Designing a minibinder against the mitomycin resistance protein

The target is the bacterial mitomycin resistance protein.

Target sequence: MNPAKVRRDRLEALTDLPNIGPSMAGDLRLLGLRHPRELAGQDAFKLYRRLCELTGCRQDPCVLDTLLSVVDFADGGDAKPWWHYTEQRKARWPSL

Starting binder sequence: SEELRRQAEEFIARFTERLRRRNMSLEDLGITEEELESFFRDKKKDGKSNEEIFRTLKKFFGL

A model of the two together, with the target as the first chain:
Amino acid sequence: MNPAKVRRDRLEALTDLPNIGPSMAGDLRLLGLRHPRELAGQDAFKLYRRLCELTGCRQDPCVLDTLLSVVDFADGGDAKPWWHYTEQRKARWPSL
Amino acid sequence: SEELRRQAEEFIARFTERLRRRNMSLEDLGITEEELESFFRDKKKDGKSNEEIFRTLKKFFGL
Repeated sequence: MNPAKVRRDRLEALTDLPNIGPSMAGDLRLLGLRHPRELAGQDAFKLYRRLCELTGCRQDPCVLDTLLSVVDFADGGDAKPWWHYTEQRKARWPSL
Repeated sequence: SEELRRQAEEFIARFTERLRRRNMSLEDLGITEEELESFFRDKKKDGKSNEEIFRTLKKFFGL
């Protein structure tokens, strides 16, 4: 969902999370995550690595940016676009 | 730099036209032209093709 439209009191489907469309919702289900509340306390990099393992493909680094955004939101942070996380992701994991 | 600027303008125009065919705008996605240009330039620096960048945007915007 567009982060500007996200409502914390209306979190029922994975697509209610910021930056999560149908494709990313499928990836979250592959990771065993079924409800937005389950993103709280998750390690975005561990989720990214696990997704790469499960799919047998290196995922685009924007997948990590998106995972950073939804974990931050579920932990109580503001809903922000995934590209707001790119700079910090490049600083922390420069080889991706 | 002039060539990358031209490529960014062409990419933005193509992406915006695809949105228009869906009765959508960049505003509906919550991204400005400036942000989309910055995203495109960053991906080109990483060696991504235009088609790879389109696929990424489609994936994350749910298009």

Nothing here is measured in a lab: every structure and every outcome is a computed prediction.

1. In the binder's second helix, E35 lies against the target's W83 and forms a hydrogen bond with it. What does reversing the charge with E35R do?

Prediction: The mutant comes out behind the starting design. R35 still touches the target's W83, but the hydrogen bond is gone, while the binder's K59 gains one to the target's S23. Glutamate can accept a hydrogen bond from a tryptophan ring and arginine cannot, which may be part of the cost.

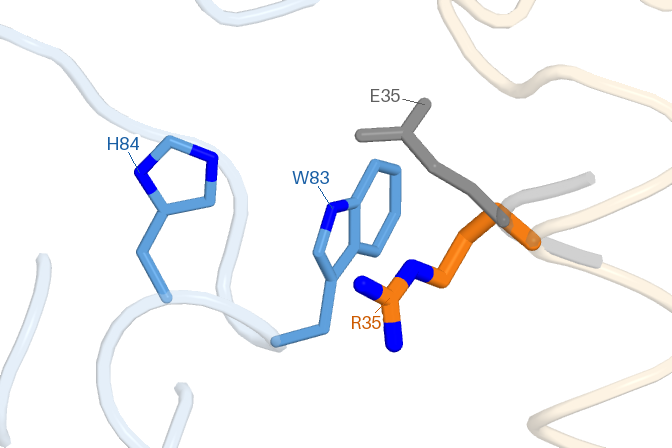
The E35R edit beside the target's W83 and H84, with the old side chain in gray, the new one in orange and target residues in blue. Only one of the repeated predictions is pictured each time, with dashes for its possible hydrogen bonds; the text counts only contacts that most of the models share.

2. F61, in the binder's third helix, rests against the target's W82 and W83. How does F61Y, which adds a hydroxyl to the ring, fare?

Prediction: Computed binding goes down. Y61 keeps the target's W82 but leaves W83, which also loses its hydrogen bond to the binder's E35. A polar tip probably suits this pair of tryptophans less well than a plain hydrophobic ring.

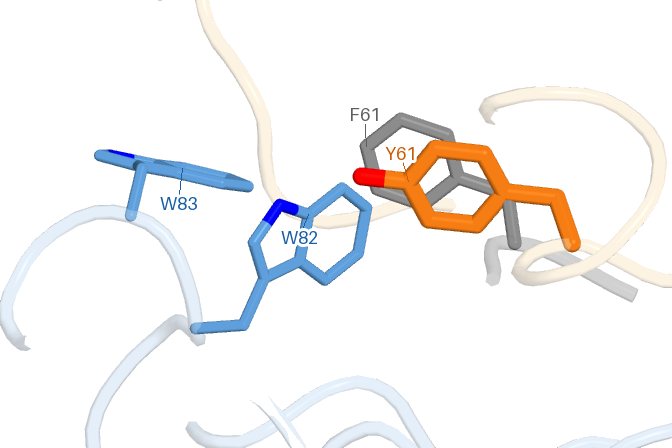
The F61Y edit with the target's W82 and W83.

3. D42, in the binder's second helix, forms a salt bridge with the target's K90. What happens when D42E puts the same charge on a longer side chain?

Prediction: Predicted affinity is lower. E42 keeps the salt bridge and also lies against the target's K90, so the contacts do not explain the loss. One possibility is that the more flexible glutamate costs more to hold in place.

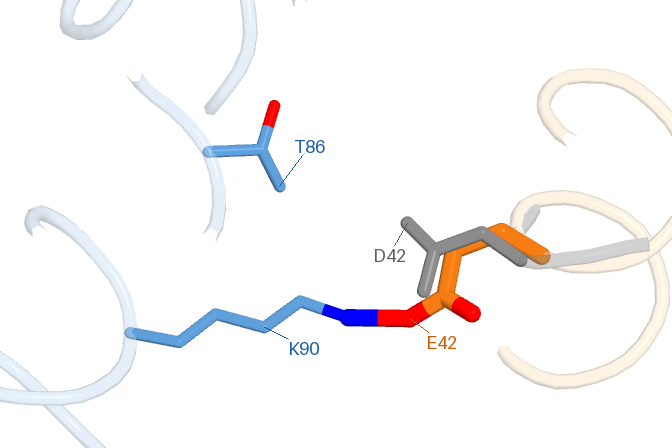
The D42E edit near the target's T86 and K90.

4. The binder's K43, in the second helix, pairs with the target's acidic D60, while the binder's F61 touches the target's W82 and W83. What follows from making K43H and F61R together?

Prediction: This mutant falls far behind, and its placement on the target is too uncertain for contacts to be read. A mostly uncharged histidine would likely weaken the salt bridge, and arginine would put a charge where a hydrophobic ring was. Either edit or both could be responsible.

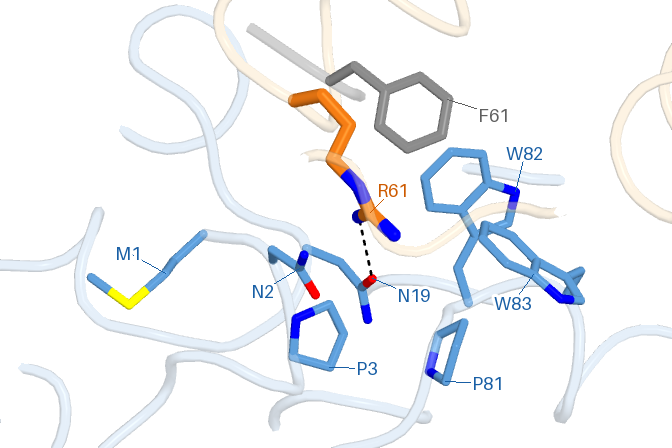
The F61R edit with target residues including N2, N19, W82 and W83.

5. F39, in the binder's second helix, contacts the target's C62 and W82. K59, in its third helix, lies along the target's S23 and M24 and forms a salt bridge with D27. How does the conservative pair F39Y and K59R perform?

Prediction: The pair is predicted to destabilize the complex severely. Y39 trades the target's C62 for W83, and R59 keeps the salt bridge and hydrogen-bonds to the target's S23 but leaves M24. The binder also loses E35's hydrogen bond and K43's salt bridge. The damage may come from this wider rearrangement, and it cannot be assigned to either edit alone.

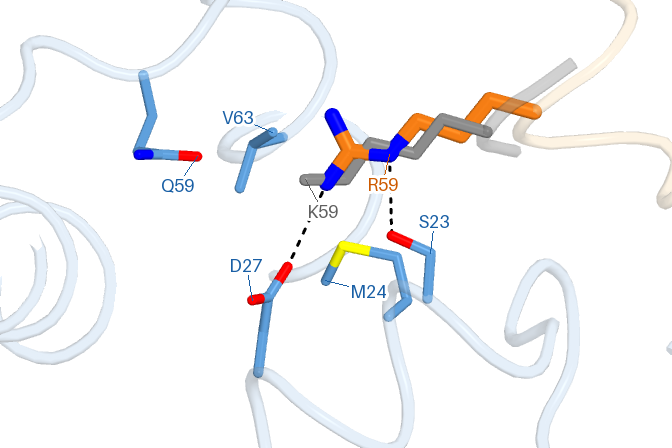
The K59R edit among the target's S23, M24, D27, Q59 and V63.

6. The binder's E35 reaches the target's W83 with a hydrogen bond. What is the effect of E35D, which keeps the acid and shortens it by one carbon?

Prediction: Computed binding drops sharply, and no reliable arrangement of the complex emerges, so there are no contacts to explain why. Since arginine also does poorly here, the position seems to favor glutamate's particular combination of length and charge.

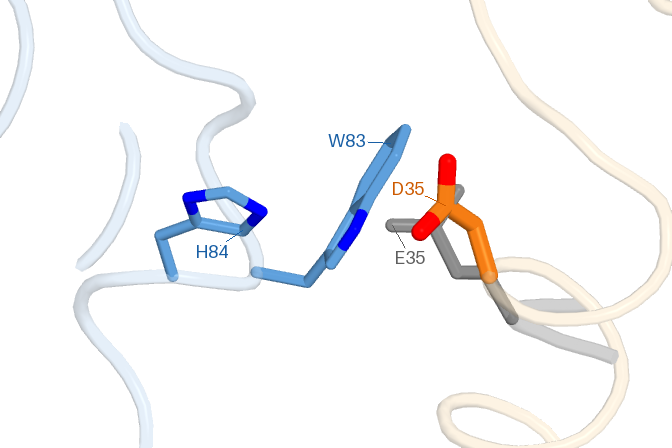
The E35D edit next to the target's W83 and H84.

7. The ring of the binder's F39 sits against the target's C62 and W82. What happens when F39I replaces it with a branched aliphatic side chain?

Prediction: The edit is predicted to be harmless, with no gain, so the starting sequence remains the best design so far. I39 touches the target's W82 and W83, and the binder's L57 takes over from F61 against W82. Hydrophobic bulk appears to be enough here, even without a ring.

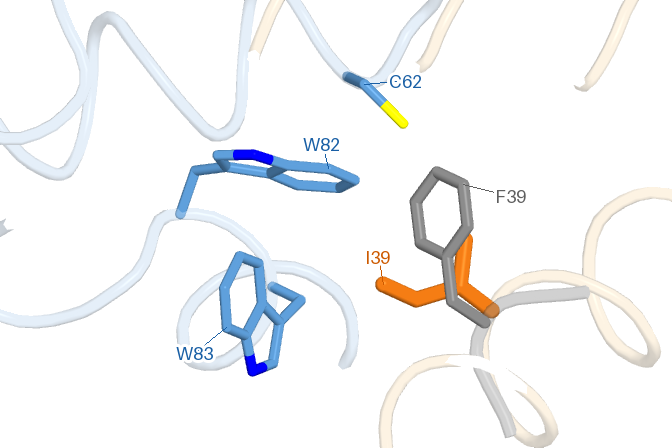
The F39I edit with the target's C62, W82 and W83.

8. From a binder loop, I31 leans on the target's W83. How does I31F, which offers that tryptophan an aromatic partner, turn out?

Prediction: The mutant comes out far behind. F31 still touches the target's W83. Elsewhere the binder's E35 gains a hydrogen bond to the target's H84, and the binder's K59 comes away from the target's M24. These modest shifts do not account for so large a drop.

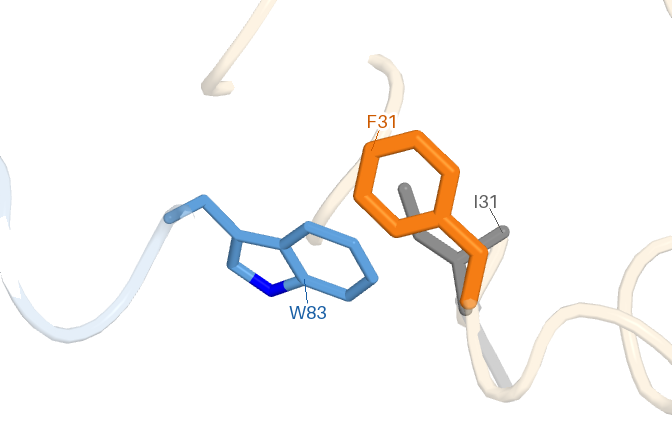
The I31F edit beside the target's W83.

9. The binder's K59 runs along the target's S23 and M24 and pairs its charge with D27. What does the large, uncharged ring of K59W do in its place?

Prediction: Predicted affinity is about the same, and the edit is not kept. W59 lies against the target's S23, M24 and D27 without a salt bridge, and the binder's F60 loses touch with that methionine. The broad ring may make up for the lost charge pair.

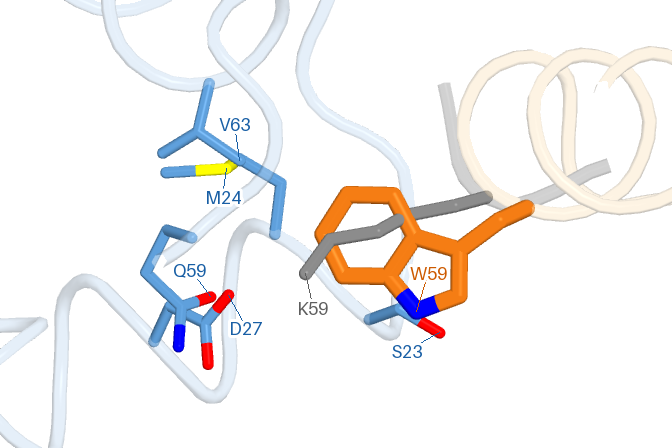
The K59W edit among the target's S23, M24, D27, Q59 and V63.

10. The binder's K43 forms a salt bridge with the target's D60. What comes of K43R, which exchanges one positive side chain for another?

Prediction: Computed binding goes up, and this mutant becomes the best design so far. R43 keeps the salt bridge and also lies against the target's C62. The binder's L57 now meets the target's W82, and the binder's K59 hydrogen-bonds to the target's S23. Arginine's longer reach and flat end probably let it serve the acid and the neighboring surface together.

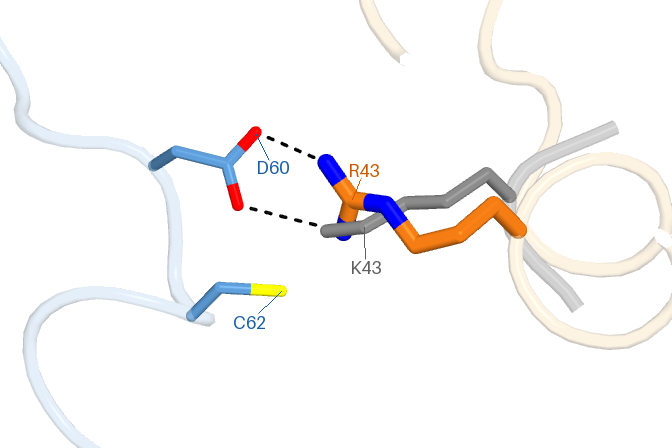
The K43R edit with the target's D60 and C62.

11. With K43R carried forward, the binder's loop residue L29 only grazes the target's N2. What does the larger side chain of L29F bring?

Prediction: The edit is predicted to be harmful. F29 makes only glancing contact with the target's N2 and P3, while the binder's F61 loses the target's W83. The added bulk seems to disturb nearby packing without building any substantial contact of its own.

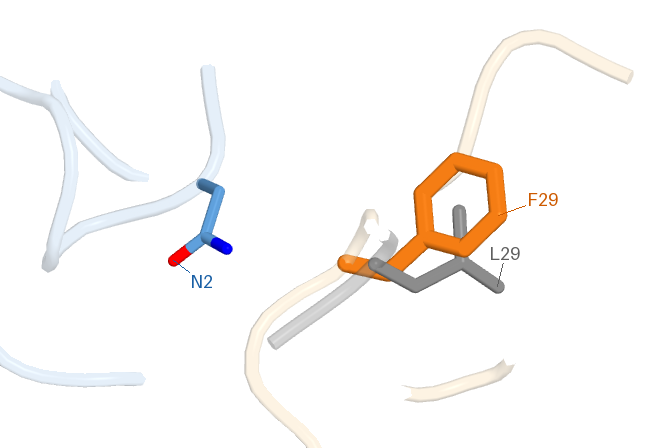
The L29F edit near the target's N2.

12. T56, in the binder's third helix, touches the target's C62, and G62, in the binder's tail, just brushes the target's P22. How do T56V and G62D fare together?

Prediction: The mutant comes out ahead, and both edits join K43R in the best design so far. V56 contacts the target's D60 as well as C62, and the binder's D62 settles against the target's G21 and P22. Valine swaps a hydroxyl for a methyl group, and aspartate supplies a side chain where there was none. Either could improve the fit, and their contributions cannot be separated.

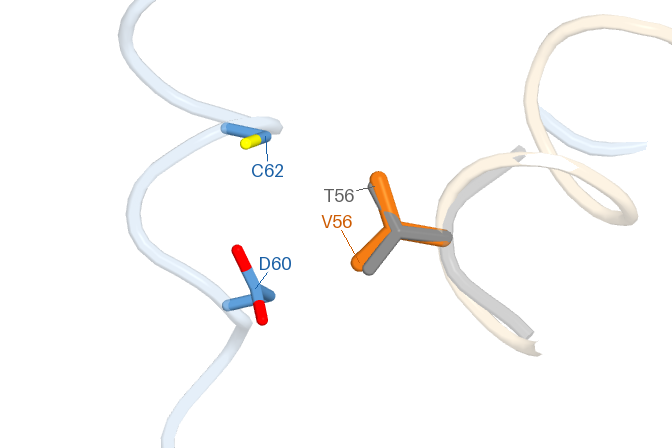
The T56V edit beside the target's D60 and C62.

13. In this updated binder, F39 still rests on the target's C62 and W82. What does F39Y do when it is the only edit?

Prediction: Computed binding holds about level, and F39 stays. Y39 keeps those contacts and adds the target's W83, while the binder's E35 loses both its packing and its hydrogen bond there. One contact may be standing in for the other. This casts some suspicion on K59R in mutant 5, but the surrounding sequence differs, so the cause there remains open.

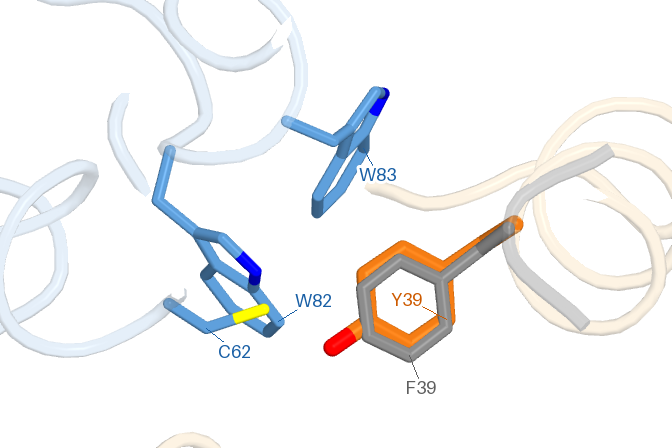
The F39Y edit with the target's C62, W82 and W83.

14. The binder's I31 lies against the target's W83. What happens when I31W puts the largest side chain in this loop?

Prediction: Predicted affinity is much lower. W31 reaches the target's W82 as well as W83, but W83 loses its hydrogen bond to the binder's E35 and its contact with the binder's F61. The binder's K48 also approaches the target's R58, another positive charge. The bulky ring probably crowds out other partners of W83.

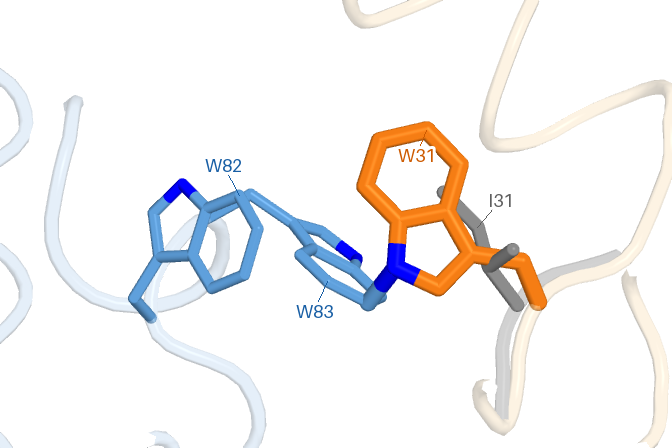
The I31W edit against the target's W82 and W83.

15. The binder now carries K43R, T56V and G62D, with I31 still touching the target's W83. How does I31F behave in this setting?

Prediction: It comes out roughly even with the best design so far and is not adopted. F31 touches the target's W83, while the binder's E35 stops packing there and gains a hydrogen bond to the target's H84. The same edit is very costly in mutant 8, so its effect evidently depends on the rest of the binder, though the contacts do not show how.

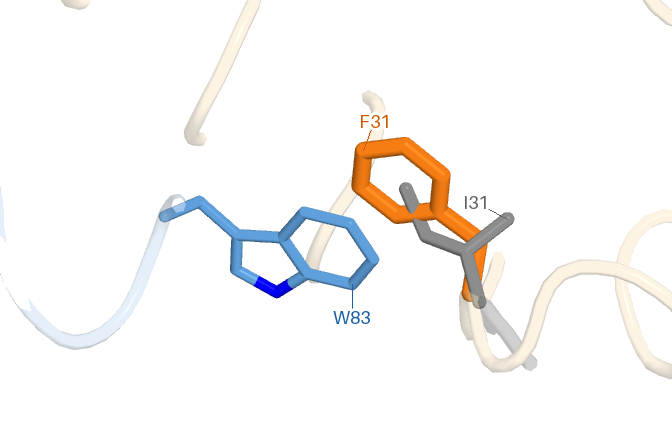
The I31F edit with the target's W83.

16. What if the binder's branched I31, resting on the target's W83, gives way to a flexible, unbranched chain through I31M?

Prediction: The edit is predicted to be neutral, and isoleucine stays. M31 holds the same contact, the binder's E35 adds a hydrogen bond to the target's H84, and the binder's K48 nears the like-charged target residue R58. Methionine is hydrophobic and close to isoleucine in size, so it plausibly does the same job.

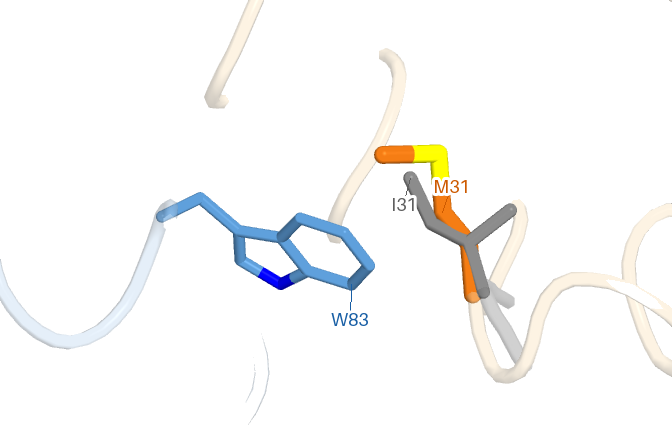
The I31M edit beside the target's W83.

17. The binder's R43 pairs with the target's D60 and lies against C62. What is the result of R43W, which offers a wider flat surface and no charge?

Prediction: Computed binding falls steeply. W43 touches the target's C62 and W82 but cannot form the salt bridge, although the binder's K48 picks one up with the target's D60. The binder's F39 loses the target's C62, and the binder's L57 and F61 both lose W82. The missing charge and the displacement of these neighbors are both likely causes.

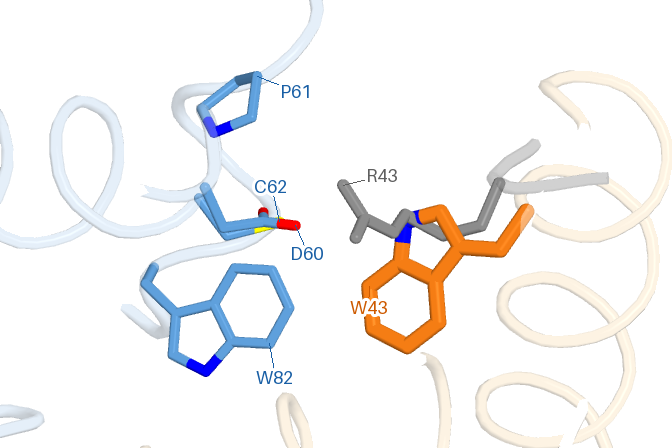
The R43W edit among the target's D60, P61, C62 and W82.

18. F60, in the binder's third helix, nestles among the target's M24, C62, V63, T66 and W82. What does the smaller side chain of F60L do there?

Prediction: The edit is predicted to stabilize the complex, and it enters the best design so far. L60 keeps the target's M24, C62 and W82 and gives up V63 and T66. The binder's K59 now touches the target's V63, and the binder's V56 leaves C62. The contacts alone do not explain the gain, but leucine may fit this hydrophobic patch with less strain than a rigid ring.

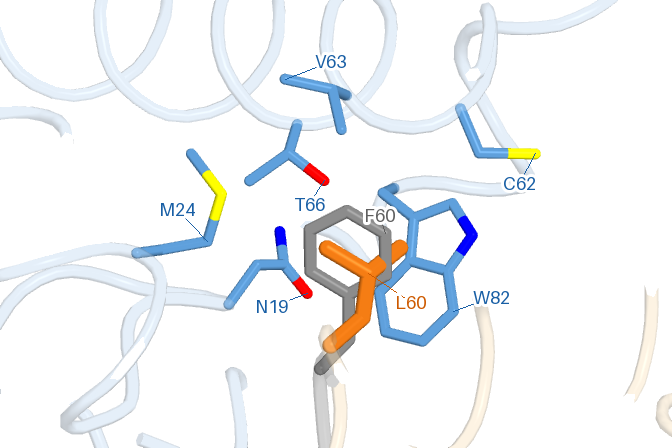
The F60L edit with the target's N19, M24, C62, V63, T66 and W82.

19. With F60L in place, the binder's I31 continues to touch the target's W83. How does I31M fare now?

Prediction: Predicted affinity is essentially unchanged, so the edit is not kept. M31 lies against the same tryptophan and no other contact shifts. As in mutant 16, a medium-sized hydrophobic side chain seems sufficient.

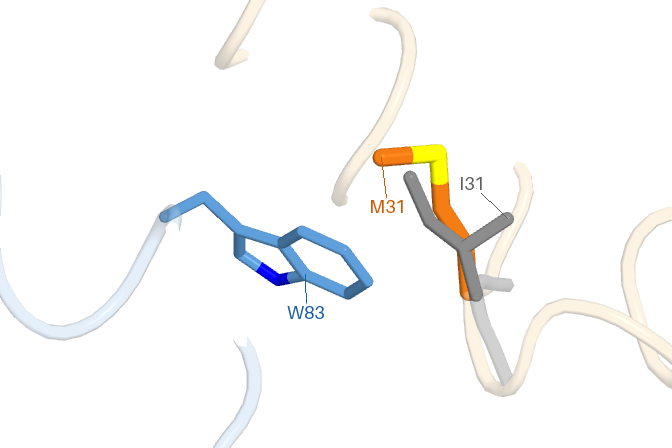
The I31M edit next to the target's W83.

The best design overall is mutant 18, which carries K43R, T56V, F60L and G62D. It comes out far ahead of the starting design in the prediction, and its interface is modelled with confidence.

Final binder sequence: SEELRRQAEEFIARFTERLRRRNMSLEDLGITEEELESFFRDRKKDGKSNEEIFRVLKKLFDL

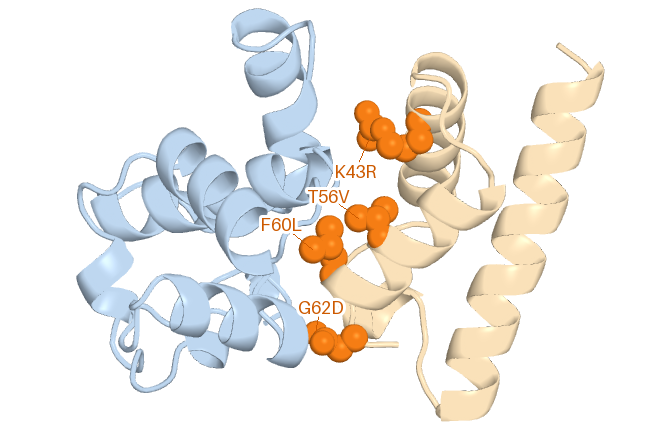
The whole final complex, with the target in pale blue, the binder in pale orange and the side chains that differ from the start as orange spheres.

What does this target want from a binder? The predictions favor hydrophobic side chains of moderate size over the target's M24, C62, W82 and W83, supplied by the binder's I31, F39, L57, L60 and F61. Leucine does better than phenylalanine at binder position 60, and phenylalanine better than tyrosine at 61. Position 39 tolerates isoleucine or tyrosine as single edits, and position 31 tolerates methionine.

Around that patch, the predictions favor particular polar side chains on the binder: glutamate at 35 for the target's W83, aspartate at 42 for the target's K90, and arginine at 43. In the final model that arginine lies on the target's C62 and near R89, without its earlier salt bridge to D60, so its value may lie partly in packing. Binder position 59 accepts lysine or tryptophan beside the target's S23 and D27. The binder's V56 and D62 are favored as a pair, with D62 lying on the target's G21 and P22 and hydrogen-bonding to the backbone of S23.

The predictions argue against tryptophan at binder positions 31 and 43, phenylalanine at 29, arginine at 35, and changing the length of the acid at 35 or 42. Phenylalanine at 31 is neutral at best, and the pairs K43H with F61R and F39Y with K59R are strongly disfavored. On this surface, computed binding seems to depend more on side chains that fit alongside their neighbors than on added bulk.